Designing a nanobody against a DUF1652 protein

The surface this nanobody covers is a patch of helices beside a short strand, mixing charged, polar and greasy side chains. It belongs to a DUF1652 domain-containing protein from Pseudomonadota. None of these binders was made or assayed, so every structure and outcome is a prediction.

Target sequence: MSDQALTLDDAMQLVSEAFLPCGCVTSANPDDDSFSFTVMDGSGSEVLRVPNVSREEYSHAQHLGSVIEQARLEVEDKAQRLEPWTMPALDDDTGIPETPPNY

Starting nanobody: EVKLVESGGGLVQPGGSLRLSCAASGFTFSSAVMAWYRQTPGKQRDLVADILSDGSTYYGDSVKGRFTISRDNTKNTVYLQMNSLKPEDTAVYYCTARFTDSTTSSVGVISWGQGTQVTVSS

Predicted complex (target, then binder):
Amino acid sequence: MSDQALTLDDAMQLVSEAFLPCGCVTSANPDDDSFSFTVMDGSGSEVLRVPNVSREEYSHAQHLGSVIEQARLEVEDKAQRLEPWTMPALDDDTGIPETPPNY
Amino acid sequence: EVKLVESGGGLVQPGGSLRLSCAASGFTFSSAVMAWYRQTPGKQRDLVADILSDGSTYYGDSVKGRFTISRDNTKNTVYLQMNSLKPEDTAVYYCTARFTDSTTSSVGVISWGQGTQVTVSS
């Protein structure tokens, strides 16, 4: 009950917002439910690339948070300054607020 | 070559304790995220615990307070201390690492161990 599985789209959205002011581009891999992400500096140069975040990793919010936090440590080791970030808490009775309701 | 070798599994009675070890080689251990997952037959792997390079730890809700993850960077080893074991903890336990692979120029590569069986039965 307390562990709410994240969808691929939710995980990608969370990652894309976790490295401000650096840019972050996410890309889904259509073959295996994984995604990749790339963190870029202000000139658009690659700082860090994570090639595969698997379903086992991103569906557990605590582990996805650990992946993001570890990636943030690596980005800061490369002399990038990031805004503070923490893994958002999920509501027990409602969906993730950042998930688009309907298009 | 990246290697993750789990050990310490076995048969134990409910309420018992076990300590799992995972010996790692082939990557820079001190900068990697290490984790334990477990899997029962017919189910997806569940996160048990992870530990970041700075020592921060996270636990799955079902094991919090009973299990402790730790790492020893001088031995390239991650541990899982499992106390107050329950039959529901019966599973194959896998060690994982997320690390930078300089040979492929890939950052954040994940690798999995072969697993060690833990059985909690009276």

Residues are numbered sequentially along each chain, not by an antibody scheme. All mutations are in the binder, and each candidate is built from and compared with the running best.

What do p.Leu52Pro and p.Gly108Trp do together? In the CDR2 loop, Leu52 rests against target Ser66, Glu69 and Gln70. In CDR3, Gly108 only grazes target Arg49, Val50 and Pro51.

Result: The modelled interaction gets stronger, and this candidate becomes the running best. Pro52 touches only Ser66. Trp108 lies against target Leu48, Val50, Val67, Gln70 and Ala71 and pairs backbones with Arg49. Covering that largely nonpolar patch probably helps, though this candidate cannot separate the two mutations.

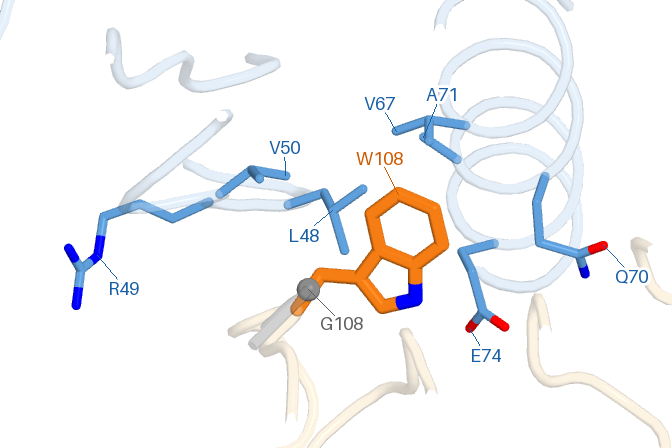
The p.Gly108Trp site, old residue in gray and new in orange, with target residues including Leu48, Val50 and Val67 in blue. These views use one predicted model apiece and draw its polar contacts as dashes; the text counts only contacts that most of the models share.

How does p.Tyr58Asn fare? Tyr58, in CDR2, now hydrogen-bonds to target His60 and touches His60, Gln62 and His63.

Result: The candidate is about level by the score, so the running best stands. Asn58 keeps the Gln62 contact and hydrogen-bonds to target Ser66, suggesting that the ring is dispensable.

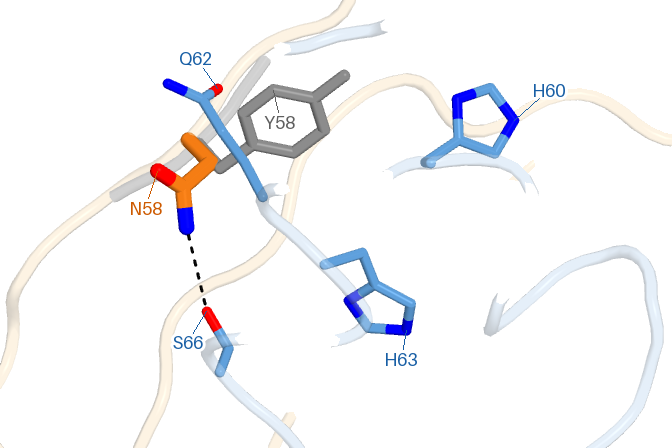
The p.Tyr58Asn site with target His60, Gln62, His63 and Ser66.

What about p.Val33Asn with p.Ser53Pro? Val33, in CDR1, leans on target Gln70, while Ser53, in CDR2, hydrogen-bonds to it through both backbone and side chain.

Result: Binding is far less likely, by the model. The pose shifts, Asn33 hardly reaches Gln70, and Pro53 touches it without hydrogen bonds. Proline has neither a hydroxyl nor a backbone NH, a plausible cause, although either mutation could contribute.

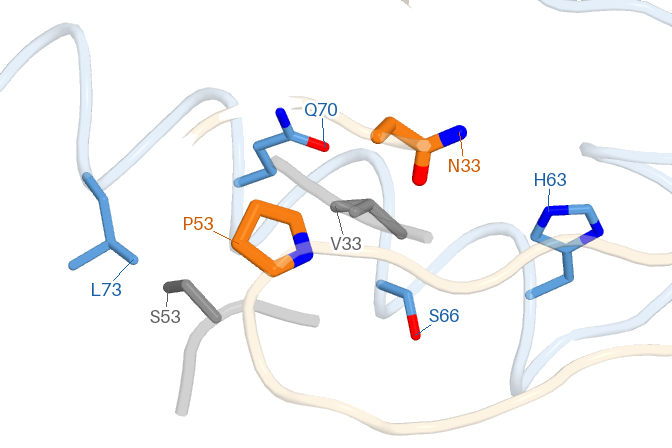
The p.Ser53Pro and p.Val33Asn sites with target His63, Ser66, Gln70 and Leu73.

What follows from p.Asp50Phe and p.Trp108His? Binder Asp50 hydrogen-bonds to target His63 and Ser66, and Trp108 covers the patch around target Val50 and Val67.

Result: This pair is far inferior by the score, and the binder cannot be placed reliably. Phenylalanine cannot make aspartate's hydrogen bonds and histidine offers less nonpolar surface than tryptophan, so both are suspects.

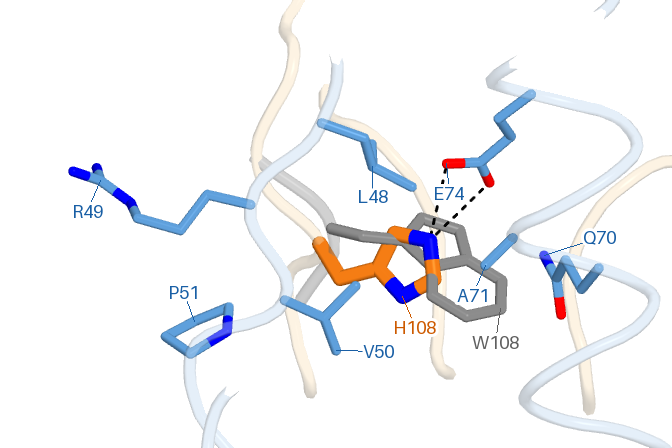
The p.Trp108His site with target residues including Leu48, Val50 and Ala71.

Where does p.Thr100Lys lead? Thr100, in CDR3, hydrogen-bonds to target Glu74.

Result: The modelled interaction gets much weaker, with no dependable pose. Lysine might seem a natural partner for glutamate, but perhaps it is too long for this spot. There are no contacts to settle the matter.

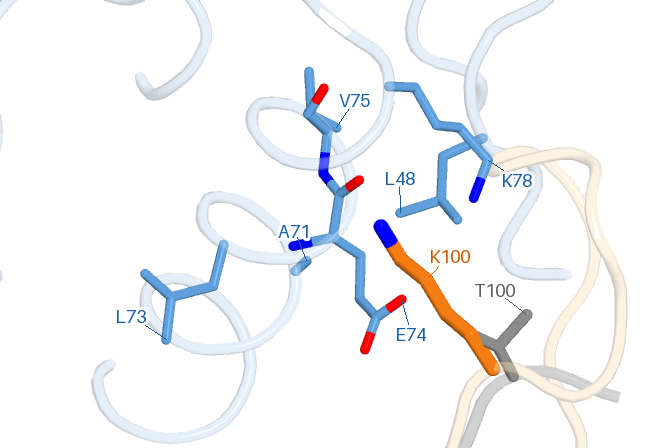
The p.Thr100Lys variant laid onto the earlier pose, near target Leu73, Glu74 and Lys78.

How do p.Ser31Leu and p.Pro52Ser play out? The backbone of binder Ser31 hydrogen-bonds to target Gln70, and Pro52 sits against target Ser66.

Result: By the model, this candidate is much less likely to bind, and its placement is uncertain. Serine may loosen a loop that proline stiffens, or leucine may crowd CDR1.

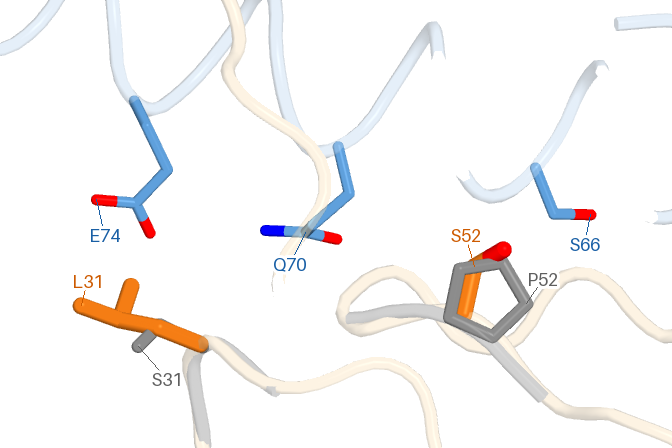
The p.Ser31Leu and p.Pro52Ser variant laid onto the earlier pose, with target Ser66, Gln70 and Glu74.

What does p.Tyr58Val do? Tyr58 still touches target His60, Gln62 and His63, with a hydrogen bond to His60.

Result: Valine is superior by the score and joins the running best. It touches only Gln62, so contacts alone do not explain the gain. Since asparagine makes little difference here, a side chain both compact and nonpolar may fit best.

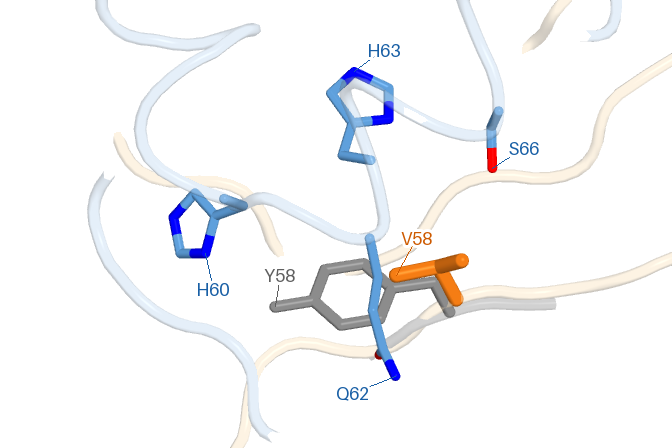
The p.Tyr58Val site with target His60, Gln62, His63 and Ser66.

What happens with p.Arg98Lys? Arg98, in CDR3, forms a salt bridge with target Glu57 and hydrogen-bonds to the backbone of target Asn52.

Result: The candidate is far inferior by the score and has no trustworthy pose. The positive charge survives, so the site probably needs arginine's reach and its broad guanidinium group, which can serve two partners at once.

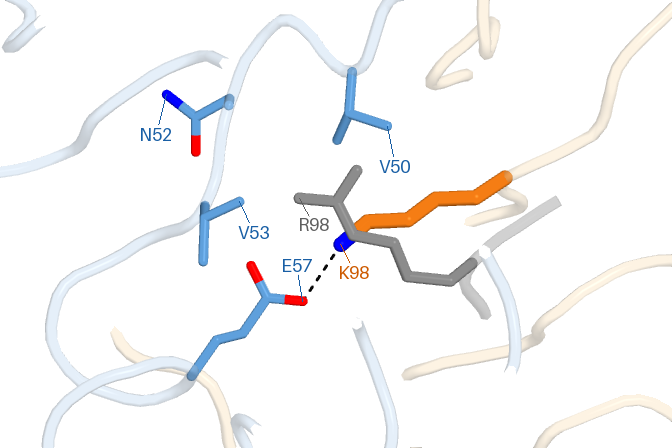
The p.Arg98Lys site with target Val50, Asn52, Val53 and Glu57.

How does p.Ser53Phe combine with p.Ile110Val? Ser53 makes its hydrogen bonds to target Gln70, and Ile110, in CDR3, rests on target Glu57.

Result: The modelled interaction gets weaker. Phe53 lies against target Gln70 and Leu73 without those bonds, while the shorter Val110 only brushes target Asn52 and Glu57. Either loss could be responsible.

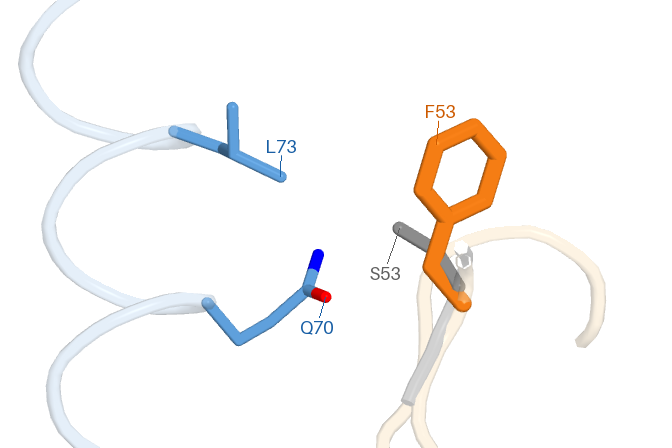
The p.Ser53Phe site with target Gln70 and Leu73.

What does p.Trp108Gly, a return to the starting residue, show? Trp108 pairs backbones with target Arg49 and contacts target Val50, Val67, Gln70 and Ala71.

Result: Binding becomes far less likely, by the model, and no convincing pose emerges. Binder Pro52 remains, so this isolates the importance of tryptophan in the running best. Glycine presumably leaves the patch bare and the loop floppier.

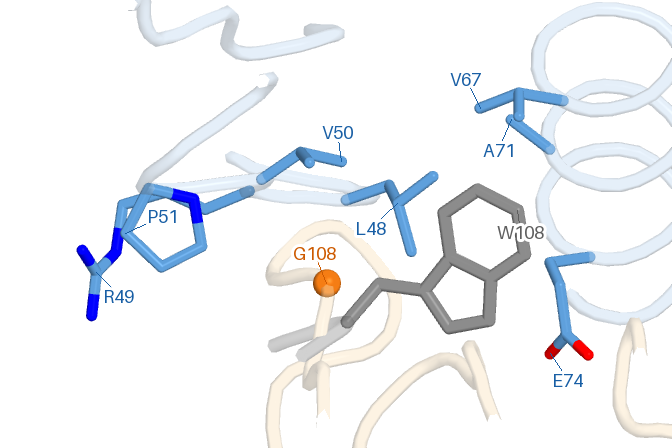
The p.Trp108Gly variant laid onto the earlier pose, near target Val50, Val67 and Ala71.

What comes of p.Ala35Gln with p.Ser53Tyr? Binder Ala35 scarcely meets target His63, while Ser53 hydrogen-bonds to target Gln70.

Result: By the score, the pair is far inferior. Gln35 gains a hydrogen bond to target Glu57, but Tyr53 finds no lasting contact. Binder framework residues Tyr37, Gln44 and Asp46 lose hydrogen bonds to target His63, Arg55 and His60, respectively, suggesting that the added bulk disturbs the wider fit.

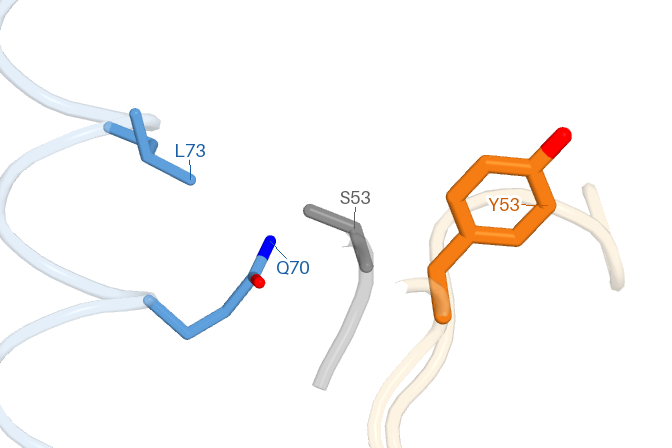
The p.Ser53Tyr site with target Gln70 and Leu73.

What is the effect of p.Ser106Gln? Ser106, in CDR3, hydrogen-bonds to target Glu46 and pairs backbones with target Arg49.

Result: The modelled interaction is essentially unchanged, and the running best keeps serine. Gln106 bonds to the backbone of Glu46 and preserves the Arg49 pairing, which may explain the tolerance.

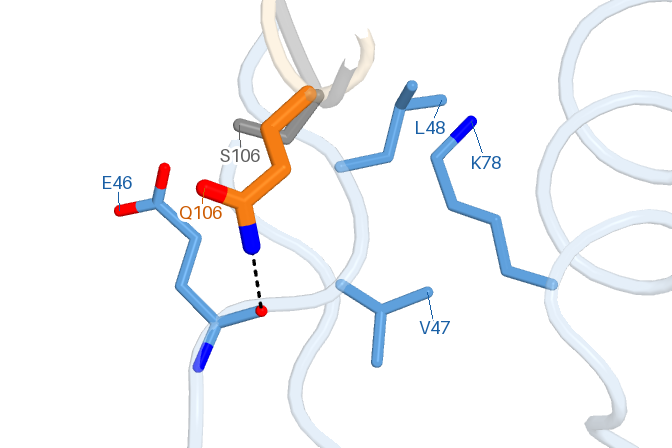
The p.Ser106Gln site with target Glu46, Val47, Leu48 and Lys78.

How does p.Ser53Ile fare alone? The serine's hydrogen-bond partner is again target Gln70.

Result: This candidate is less likely to bind, by the model. Ile53 touches target Gln70 and Leu73 but gives up the hydrogen bonds. Proline, phenylalanine and tyrosine lose them too, so nonpolar contact seems a poor substitute here.

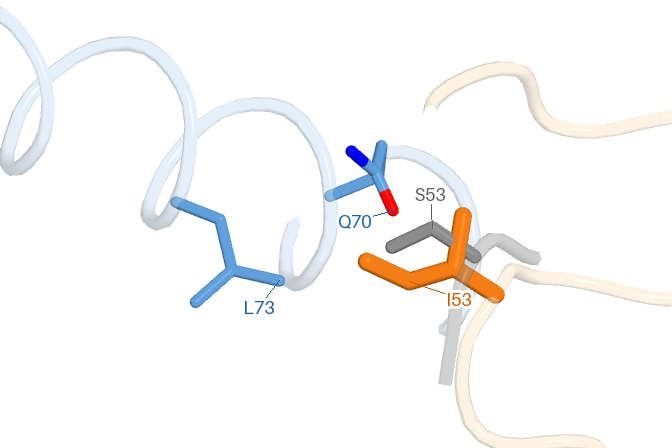
The p.Ser53Ile site with target Gln70 and Leu73.

What about p.Val107Ser with p.Trp108Gly? Val107 sits against target Pro51, and Trp108 spans target Val50, Val67, Gln70 and Ala71.

Result: The modelled interaction gets far weaker, leaving the pose unresolved. Removing tryptophan alone already has a large effect, so serine's share is unknown.

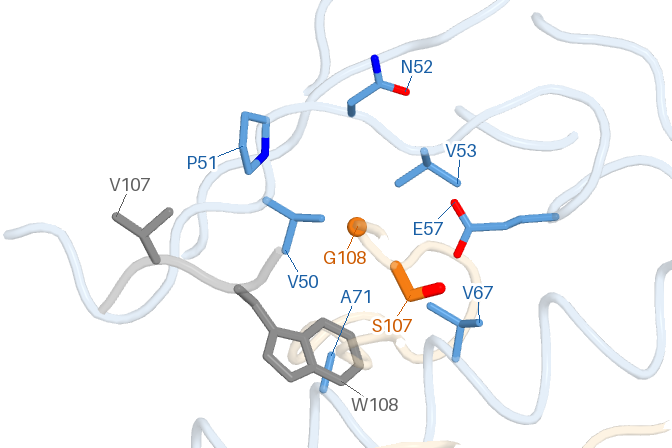
The p.Trp108Gly and p.Val107Ser variant laid onto the earlier pose, near target Val50, Pro51 and Val67.

Where does p.Trp108Pro lead? Trp108 meets the same patch with its rings and target Arg49 with its backbone.

Result: Proline is far inferior by the score, with no reliable placement. Like glycine and histidine, it probably covers too little of the patch, and it may also disrupt the backbone pairing.

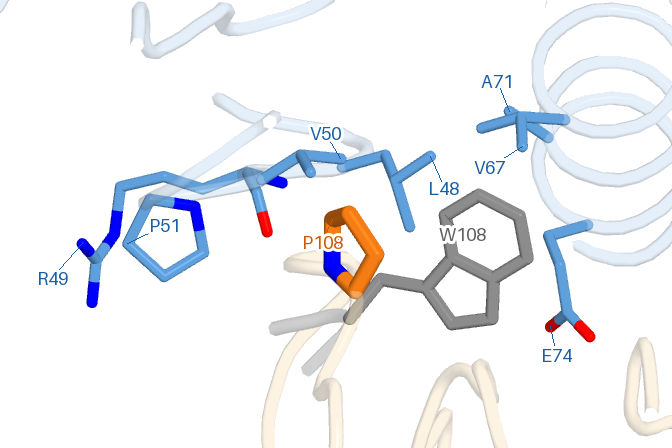
The p.Trp108Pro variant laid onto the earlier pose, near target Arg49, Val50 and Val67.

What does p.Val107Leu do? Val107 contacts target Pro51.

Result: The candidate is more likely to bind, by the model, and becomes the running best. Leu107 reaches target Arg49 as well as Pro51. Binder Ser106 and Trp108 now press against target Glu46 and Glu74, respectively, and binder Asp61 hydrogen-bonds to the backbone of target Asp3. The longer side chain may seat CDR3 more snugly along the strand.

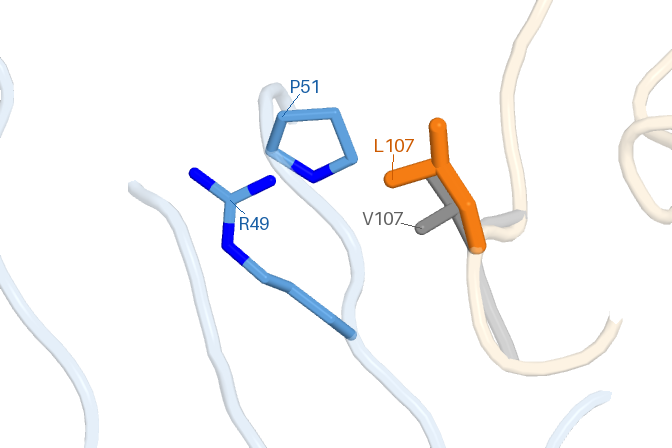
The p.Val107Leu site with target Arg49 and Pro51.

The overall best design carries p.Leu52Pro, p.Tyr58Val, p.Val107Leu and p.Gly108Trp. It is far superior to the start by the score, and its interface is predicted with confidence.

Final sequence: EVKLVESGGGLVQPGGSLRLSCAASGFTFSSAVMAWYRQTPGKQRDLVADIPSDGSTVYGDSVKGRFTISRDNTKNTVYLQMNSLKPEDTAVYYCTARFTDSTTSSLWVISWGQGTQVTVSS

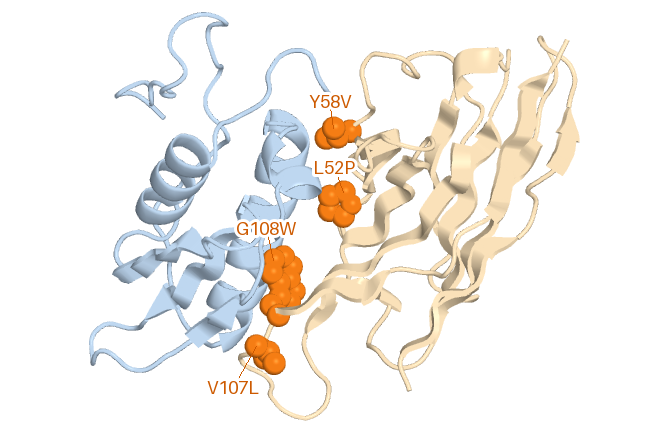
The whole final complex, target in pale blue and binder in pale orange, with side chains that differ from the start as orange spheres.

The predictions favor a binder whose CDR3 pairs backbones with target Arg49 and covers the nonpolar surface beside it. That means a large aromatic, tryptophan, at binder position 108, over target Leu48, Val50, Val67 and Ala71, and leucine at 107 against target Arg49 and Pro51. In CDR2, compact, nonpolar valine is preferred at 58. Pro52 is carried along, but its own contribution is never isolated.

Around that core, the predictions favor precise polar contacts: binder Arg98 with target Glu57 and Asn52, binder Thr100 with target Glu74, and binder Ser53 with target Gln70. Binder Asp50, bonded to target His63 and Ser66, also looks worth keeping, though it is changed only in a pair. The changes to avoid are shrinking position 108, putting lysine at 98 or 100, and trading the hydrogen bonds at 53 for bulk.